# Antibody Fv design against ribosomal silencing factor RsfS

Target, RsfS: MVDKKILDLATQIAGILEEKKAQDVRIFRVADRTVIADYFVIATGTSSTHVKALTDEVEFKLGEEGKYPTHSEGYDHAGWIVLDYDSILVHVFQKDSREFFKLEKLWADAEEIKSHMDAKKEGNGK

Starting Fv, numbered sequentially along each chain: VH: QVQLKQSGPGLVAPSQSLSITCTVSGFSDNSYVVSWVRQPPGKGLEWLGVIWLGQITNYNSALKSRLTISKDNSKSQVFLKMNSLQSEDTARYYCASGSIDSQRFDYWGQGTSVTVSA VL: DVLMTQSPLSLPVSLGDQASISCRSSQSLLSSNGNNLLEWYLQKPGQSPKLLIYKASNRASGVPNRFSGSGSGTDFTLKISRVEAEDLGVYYCFQNYGVTDTFGGGTKLEIK

This is the structural model for those sequences.
């Protein structure tokens, strides 16, 4: 029950990022691999300006629902921005940083949630 | 100027825990990466682990079960904890850092000499 | 894990000689954006390591141009065109391409 609410929120965040043209948006369930969060949402922006805009939009949309990050890091450099929503860490990278820090490789055995991709593929048919 | 200052005990009894603090100054924000490296006497450098943004850590696979790296952004401090020390853990322990976008170790602490003595 | 192999283990030189140190990795270190994720560090006796070269060929700030790095993929070389006394110490290659990071075993540059 609680895990479904957290997954729904992670999926909502991924949708916000995709609507703002983030690249390669992925969700990983990491609860059985680390204590720092239950899910990672990972996305790529095309520039430092786009990375900032993506995270600003996530904060704006979730803020309209009364949801705020407890912590954030990396905004000024914008090569990698982290928004900490307690059970969900949102990671927005520029491409070179995403490849360098290798979060997907580090958690390669973690379950990837692909249901947001299925909904995107079905809705994008026309 | 970026500076890394280390503190911690120099002598540790077997099977006890090591705790070393790396105090980071001179970066413009909290967007820095800290790695830990050790060097046993007369031997080479061994990478221990790293802490990135969001408290995300990665560890040397052989030592992972005994290591914890954590960060307190309010104090600009990074901590290395290692449990169950044995004599082969005698080494000089370093913290090393760079900004998130430099992708290298531009700055090194002075090192903390740790002796594990029965 | 990526294995890093340096040669030679010890390199005796005379001051003014050229020195060449080899590093080989068990996997390619060439990233998809064209960077070789290999670094060279010098540790002088009694000192912390110091970065010399990053991304295989870029000199770090303050490093003299007598130091040069080259290579790609799995084979890398550090050259010192004219060895000075301050260059003596142990040289380490380092990779941060793999999931975990690893150092080479070191090459000691010392006077004959």
């Amino acid at each position: 029950m609680v895990d479904k609410k957290i997954l729904d929120l992670a999926t909502q965040i991924a949708g916000i990022l995709e609507e703002k043209k983030a690249q390669d948006v992925r969700i990983f369930r990491v609860a059985d691999r680390t204590v720092i969060a239950d899910y990672f949402v990972i996305a790529t922006g095309t520039s430092s300006t786009h990375v900032k805009a993506l995270t600003d939009e996530v904060e704006f949309k979730l803020g309209e629902e009364g949801k705020y990050p407890t912590h954030s890091e990396g905004y000024d450099h914008a090569g990698w921005i982290v928004l900490d929503y307690d059970s969900i860490l949102v990671h927005v990278f520029q491409k070179d940083s995403r490849e360098f820090f290798k979060l997907e490789k580090l958690w390669a055995d973690a379950e990837e949630i692909k249901s947001h991709m299925d909904a995107k593929k079905e809705g994008n048919g026309k | 100027q970026v500076q890394l200052k280390q503190s911690g005990p120099g002598l540790v009894a077997p099977s006890q825990s090591l705790s070393i603090t790396c105090t980071v100054s001179g970066f413009s924000d909290n967007s820095y990466v800290v790695s830990w490296v050790r060097q046993p006497p007369g031997k080479g450098l061994e990478w221990l682990g790293v802490i990135w943004l969001g408290q995300i850590t990665n560890y040397n696979s052989a030592l992972k079960s005994r290591l914890t790296i954590s960060k307190d952004n309010s104090k600009s401090q990074v901590f290395l904890k290692m449990n169950s020390l044995q004599s082969e853990d005698t080494a000089r322990y370093y913290c090393a850092s760079g900004s998130i976008d430099s992708q290298r170790f531009d700055y090194w602490g002075q090192g903390t000499s740790v002796t594990v003595s029965a | 894990d990526v294995l890093m192999t340096q040669s030679p283990l010890s390199l005796p030189v005379s001051l003014g000689d050229q020195a060449s140190i080899s590093c080989r990795s068990s996997q390619s270190l060439l990233s998809s954006n064209g960077n070789n994720l290999l670094e060279w560090y010098l540790q002088k006796p009694g000192q912390s390591p110091k970065l010399l070269i990053y991304k295989a060929s870029n000199r770090a700030s303050g490093v003299p141009n007598r130091f040069s790095g080259s290579g790609s993929g799995t084979d890398f070389t550090l050259k010192i065109s004219r060895v000075e006394a301050e260059d003596l110490g142990v040289y380490y290659c380092f990779q941060n391409y793999g999931v975990t990071d690893t150092f080479g075993g070191g090459t000691k540059l010392e006077i004959k």

All structures and effects on binding were computed, and none was tested experimentally.

## The heavy-chain loops and CDR-L3

The short version for round 1, heavy-chain D29G/G54S/I100F: likely far worse binding than the starting design. Originally, D29 sat near the like charge of target D76, G54 made a backbone hydrogen bond to target E73, and I100 rested against target H77, W80 and F101. The mutant could not be placed reliably, leaving no new contacts to explain the loss.

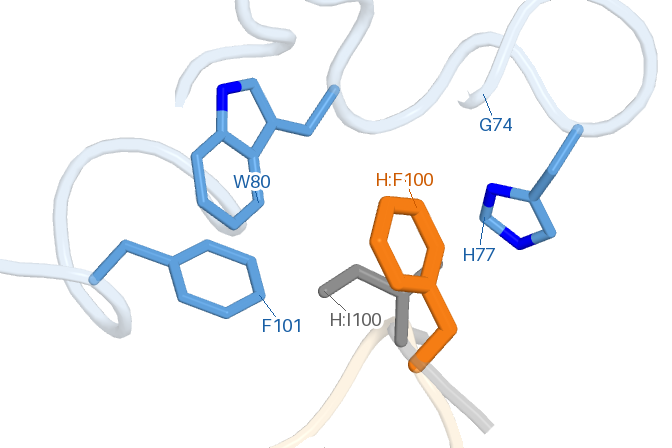
Heavy-chain I100F beside target H77, W80 and F101, with the old side chain gray, the new one orange and target residues blue. Here and below, any dashes link polar atoms that lie close in one sampled model; the text goes by what most predictions agree on, which may be fewer bonds.

With heavy-chain I56F/I100Y in round 2, predicted affinity fell sharply. I56 in CDR-H2 had nestled among target I36, F40, H91, L103 and W107, a largely hydrophobic patch. Aromatic rings may have been too bulky to replace one or both isoleucines, but the modelled complex was too uncertain to show it.

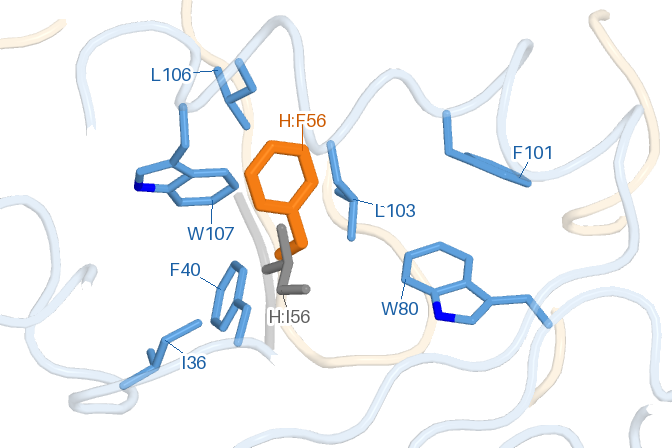
Heavy-chain I56F, overlaid on the earlier pose, near target I36, F40, L103 and W107.

Round 3, heavy-chain L53W with light-chain N96Q, was notable for greatly impairing predicted binding. L53 had lain against target E73, W80 and V82, while N96 touched target F100 and made a backbone hydrogen bond with target K102. Both replacements were larger, so crowding was plausible, although no dependable pose emerged.

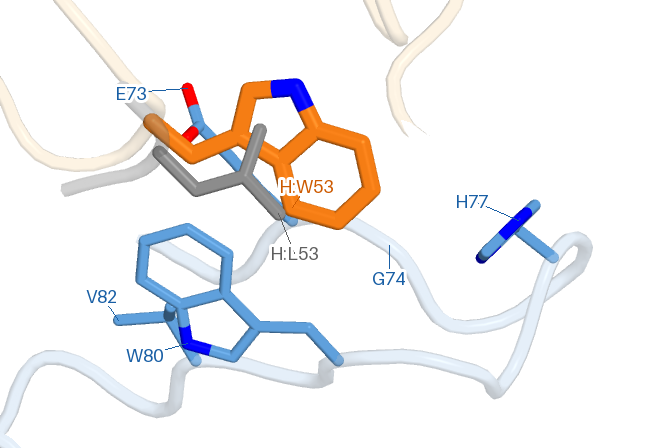
Heavy-chain L53W beside target E73, W80 and V82.

Swapping in light-chain V99K in round 4 gave a weaker predicted binder. Valine and lysine alike only grazed target K102, K105 and L106. Light-chain Y97 gained a backbone hydrogen bond to target K105, and heavy-chain N73 lost its bond to target H71. This trade did not clearly explain the decline, and the starting design remained the incumbent.

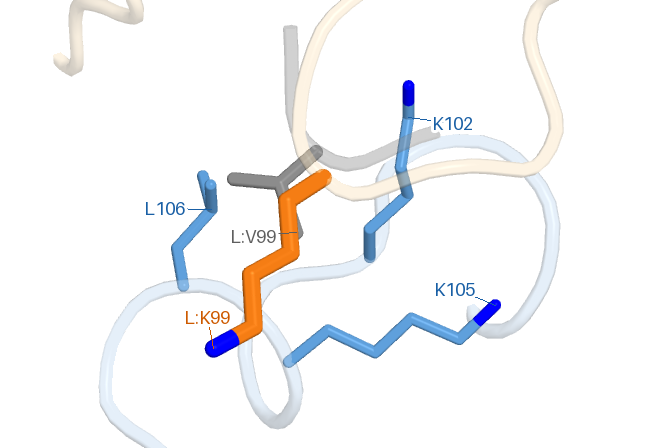
Light-chain V99K near target K102, K105 and L106.

## Around target H77, W80 and F101

The verdict on round 5, heavy-chain V33I: likely better binding, and a new incumbent. Although one carbon larger, this CDR-H1 side chain touched target F101 more lightly than valine had, while heavy-chain Q103 gained packing against that ring. The benefit may therefore have been indirect, through adjustment of the neighboring loop.

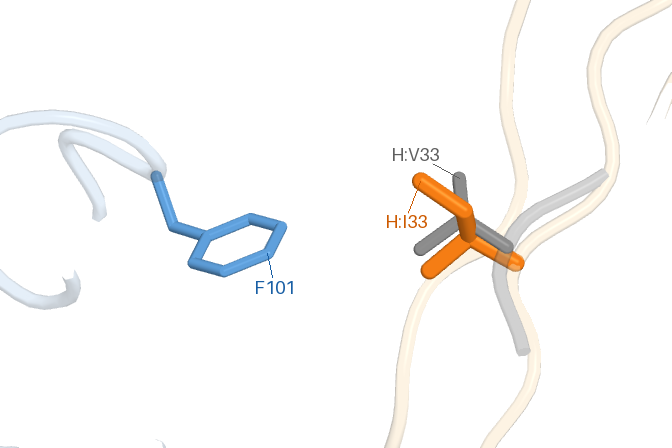
Heavy-chain V33I beside target F101.

With heavy-chain D101T and light-chain V99K in round 6, predicted affinity rose, and both mutations entered the incumbent. T101 gave up the aspartate's hydrogen bond and most of its contact with target H77, while K99 now leaned on target K105. Heavy-chain W52 gained contact with target K102, heavy-chain Q103 bonded to target S97, and light-chain S31 met target E99. Since V99K alone had hurt earlier, either its effect depended on context or D101T outweighed it.

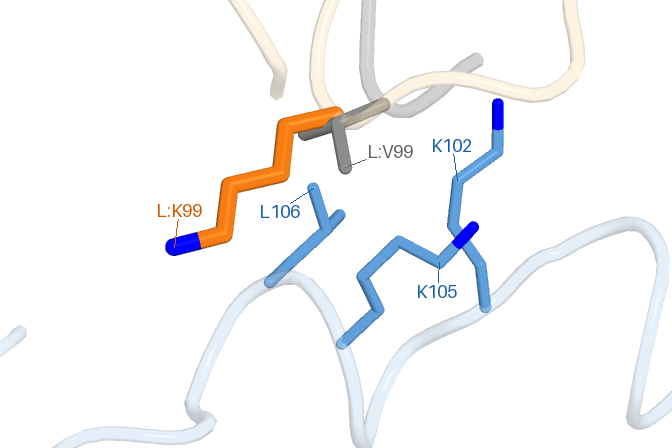
Light-chain V99K alongside target K102, K105 and L106.

Round 7, heavy-chain W52L/G54A/T101D, was worth a look because it improved predicted binding. The smaller L52 kept target W80 and F101 but released K102, L103 and L106. A54 preserved the backbone hydrogen bond to target E73. The restored aspartate again bonded to and lay against target H77, which heavy-chain D29 and S31 now also engaged. That cluster may have offset losses elsewhere, including the bond from heavy-chain N73 to target E73, though no single mutation could be credited. All three were carried forward.

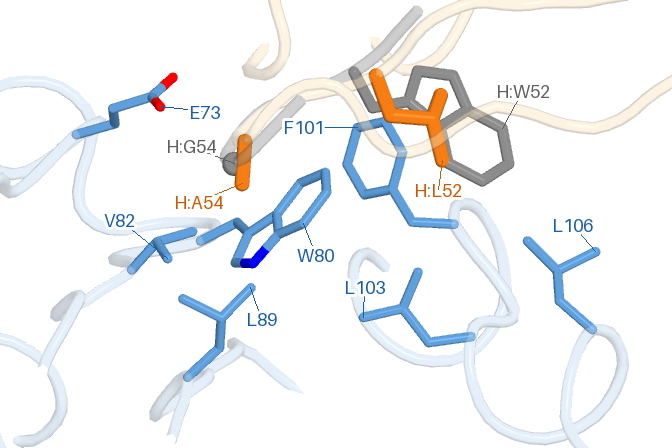
Heavy-chain W52L/G54A near target E73, W80, F101, L103 and L106.

## CDR-H2 and the CDR3 loops

In brief, round 8, heavy-chain I56S/D101L with light-chain Y97Q, meant likely far worse binding. In the incumbent, I56 covered target F40, L103 and W107, D101 bonded to target H77, and Y97 made a backbone hydrogen bond with target K105. Serine offered little hydrophobic surface and leucine no polar group, but without a trustworthy pose these explanations remained conjecture.

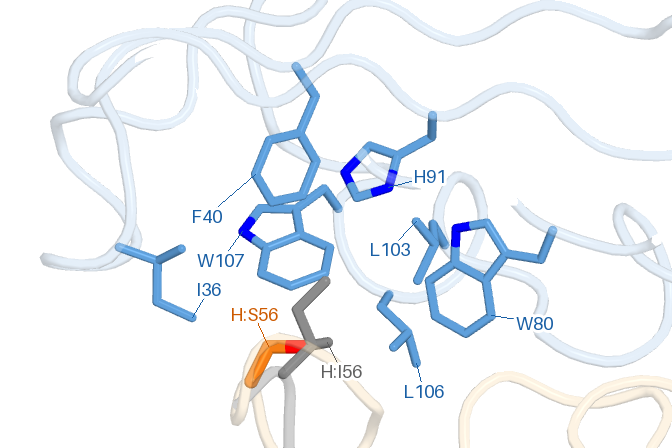
Heavy-chain I56S, overlaid on the earlier pose, near target F40, L103 and W107.

With heavy-chain T57P in round 9, predicted affinity stayed about where it was. Threonine had brushed target L106, and proline brushed both that residue and target I36, which heavy-chain I56 also picked up. This lightly engaged position apparently tolerated a more constrained backbone, but the mutation was not kept.

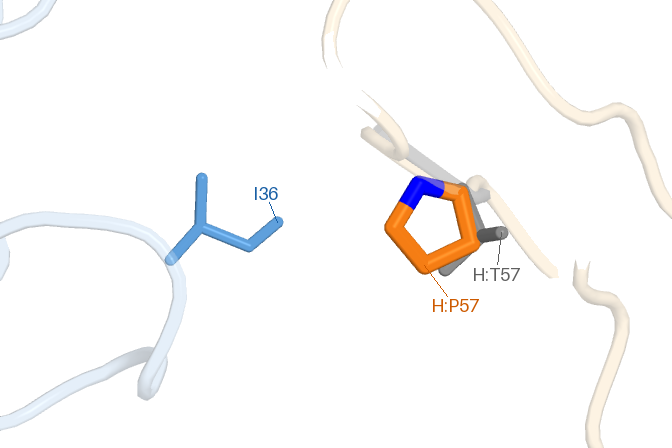
Heavy-chain T57P beside target I36.

Introducing heavy-chain S99T/I100F and light-chain D101A in round 10 left a weaker predicted binder. Heavy-chain T99 lost serine's faint contact with target H77, and the new phenylalanine kept target H77 and F101 but not W80. The light-chain alanine removed a salt bridge to target K102. Heavy-chain D29 and S31 also let go of target H77, so several losses could have contributed.

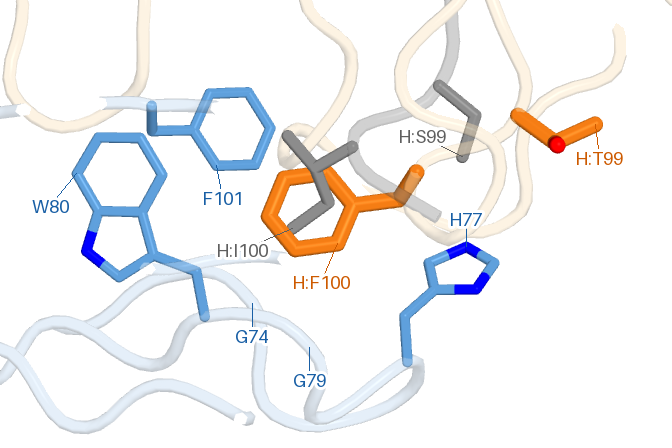
Heavy-chain S99T/I100F near target H77, W80 and F101.

The short version for round 11, heavy-chain A54F/S99D/Q103L: likely no real change, so the incumbent stayed. F54 exchanged a backbone hydrogen bond for broad contact with target H71, S72, E73, V82, D84 and L89, while D99 found no lasting partner. The new leucine lay against target D96, S97, F100 and F101 but lacked glutamine's bond to S97. Heavy-chain I56 also lost target F40, and light-chain N33 its bond to target D96. Gains and losses may have cancelled.

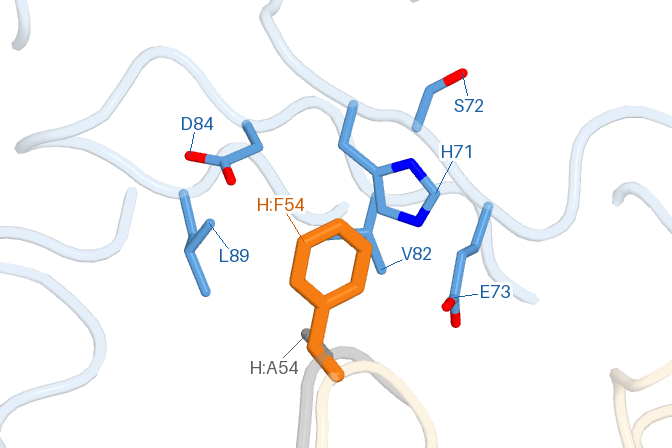
Heavy-chain A54F beside target H71, S72, E73, V82, D84 and L89.

With heavy-chain S99T/D101F in round 12, predicted affinity fell. Threonine again made no steady contact, and phenylalanine touched target H77 without the aspartate's hydrogen bond. Heavy-chain D29 and S31 lost that histidine too. The same happened in round 10, suggesting a role for the shared S99T, although it was never tried alone.

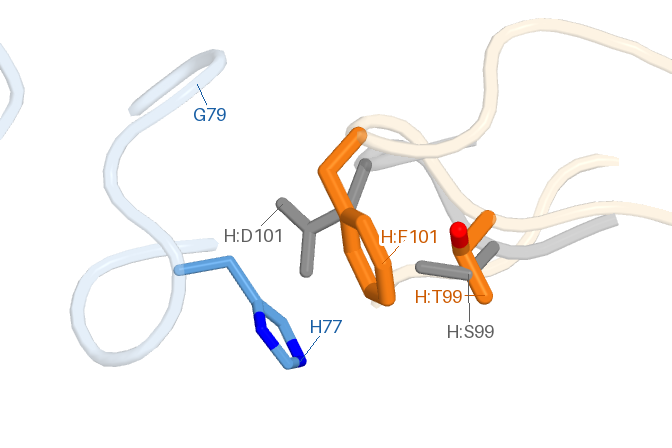
Heavy-chain S99T/D101F near target H77 and G79.

## CDR-L1 and the heavy-chain contacts near target E73

Swapping in light-chain N33L in round 13 gave a design predicted to bind much like the incumbent, and it was not kept. Asparagine had hydrogen-bonded to target D96, E99 and the K95 backbone. Leucine lay against the same residues without those bonds, and light-chain N35 lost its bond to target D96. Packing may have compensated, or these bonds may have offered little advantage over bonds to water.

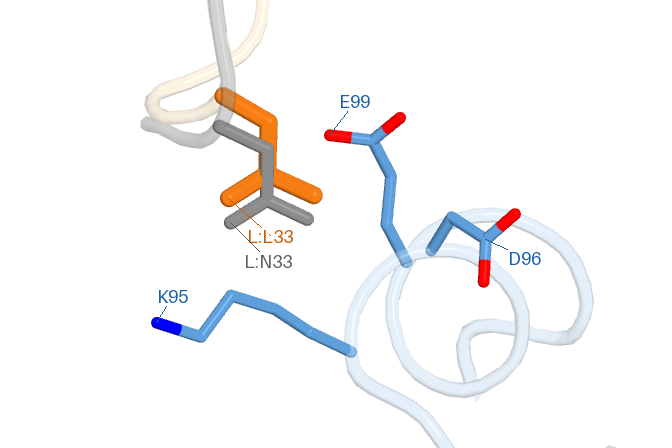
Light-chain N33L beside target K95, D96 and E99.

The verdict on round 14, heavy-chain L53R/I100S/D101Q: likely far worse binding. The Fv shifted on the target, and R53 formed a salt bridge with target E59 instead of covering E73, W80 and V82. Neither S100 nor Q101 held a steady contact, whereas both predecessors had engaged target H77. Removing two hydrophobic side chains from around target W80 plausibly undermined the original pose.

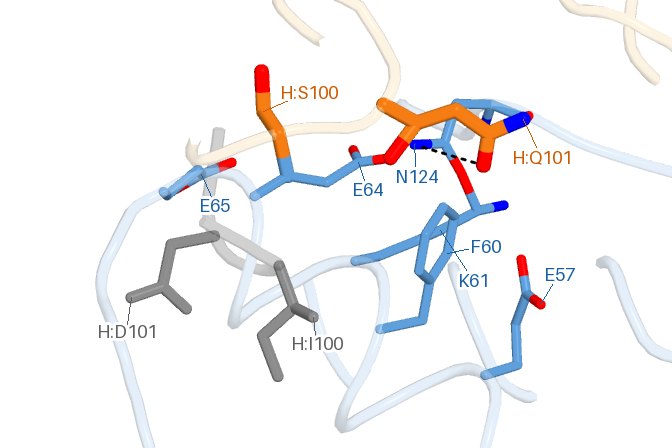
Heavy-chain I100S/D101Q, with the earlier binder overlaid on the new pose, shown with target E57, F60, K61, E64 and E65.

Round 15, heavy-chain L53M with light-chain K99Y, deserved a look because it severely impaired predicted binding. Methionine retained leucine's contacts with target E73, W80 and V82, and tyrosine added target K105 to lysine's contact with L106. Heavy-chain D29 and I100 lost their packing against target H77, but other contacts formed, and the size of the drop was not well explained.

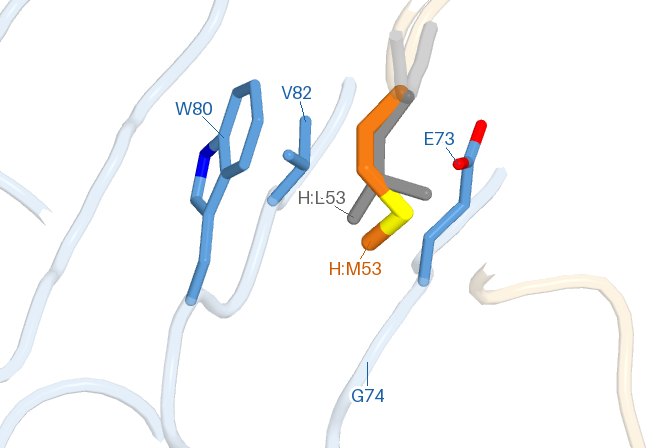
Heavy-chain L53M beside target E73, W80 and V82.

With heavy-chain A54F/Q103Y and light-chain L37H in round 16, predicted affinity fell steeply. F54 made the same exchange as in round 11, and Y103 kept glutamine's contacts with target D96, S97 and F100. H37 retained contact with target E99, adding a hydrogen bond to it and packing against target F100. Heavy-chain D29 and S31, however, no longer rested on target H77. Since round 11 had accommodated A54F, suspicion fell on the other mutations or the combination.

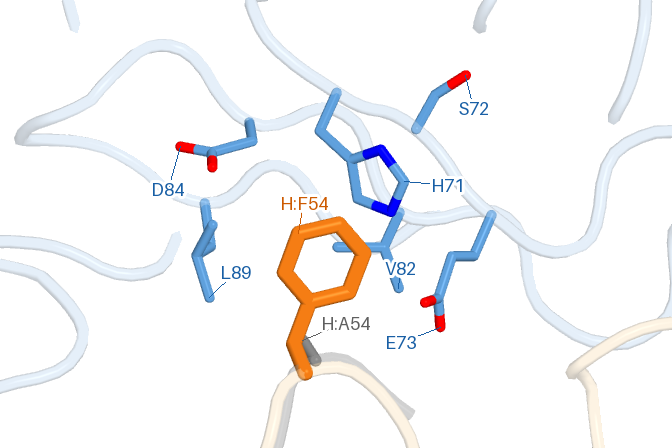
Heavy-chain A54F near target H71, E73, V82, D84 and L89.

## The whole interface

The best design came from round 7. It carried heavy-chain V33I/W52L/G54A and light-chain V99K, had a confidently modelled interface, and was predicted to bind far better than the starting Fv.

Final sequence: VH: QVQLKQSGPGLVAPSQSLSITCTVSGFSDNSYIVSWVRQPPGKGLEWLGVILLAQITNYNSALKSRLTISKDNSKSQVFLKMNSLQSEDTARYYCASGSIDSQRFDYWGQGTSVTVSA VL: DVLMTQSPLSLPVSLGDQASISCRSSQSLLSSNGNNLLEWYLQKPGQSPKLLIYKASNRASGVPNRFSGSGSGTDFTLKISRVEAEDLGVYYCFQNYGKTDTFGGGTKLEIK

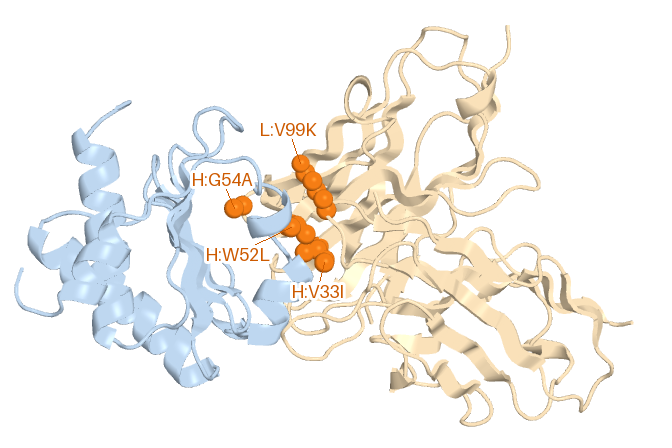
The final complex, with the target pale blue, the binder pale orange and side chains that differ from the start as orange spheres.

The predictions favored medium-sized aliphatic side chains over the target's hydrophobic surface: heavy-chain I33, L52, L53 and I100 around target W80 and F101, and heavy-chain I56 against target F40, L103 and W107. Only V33I was shown to help on its own.

Around that core, they favored polar partners. Heavy-chain D29, S31 and D101 held target H77, and the heavy-chain A54 backbone bonded to target E73. Light-chain D101 paired with target K102, while CDR-L1 supplied hydrogen bonds to target D96 and E99. Heavy-chain position 57 tolerated proline and light-chain position 33 leucine, without gain.

The predictions argued against aromatic or polar replacements at heavy-chain 53, 56 and 100, although these were always tried alongside other mutations. They also disfavored combinations that loosened the heavy-chain D29 and S31 contacts with target H77, even when new contacts appeared elsewhere.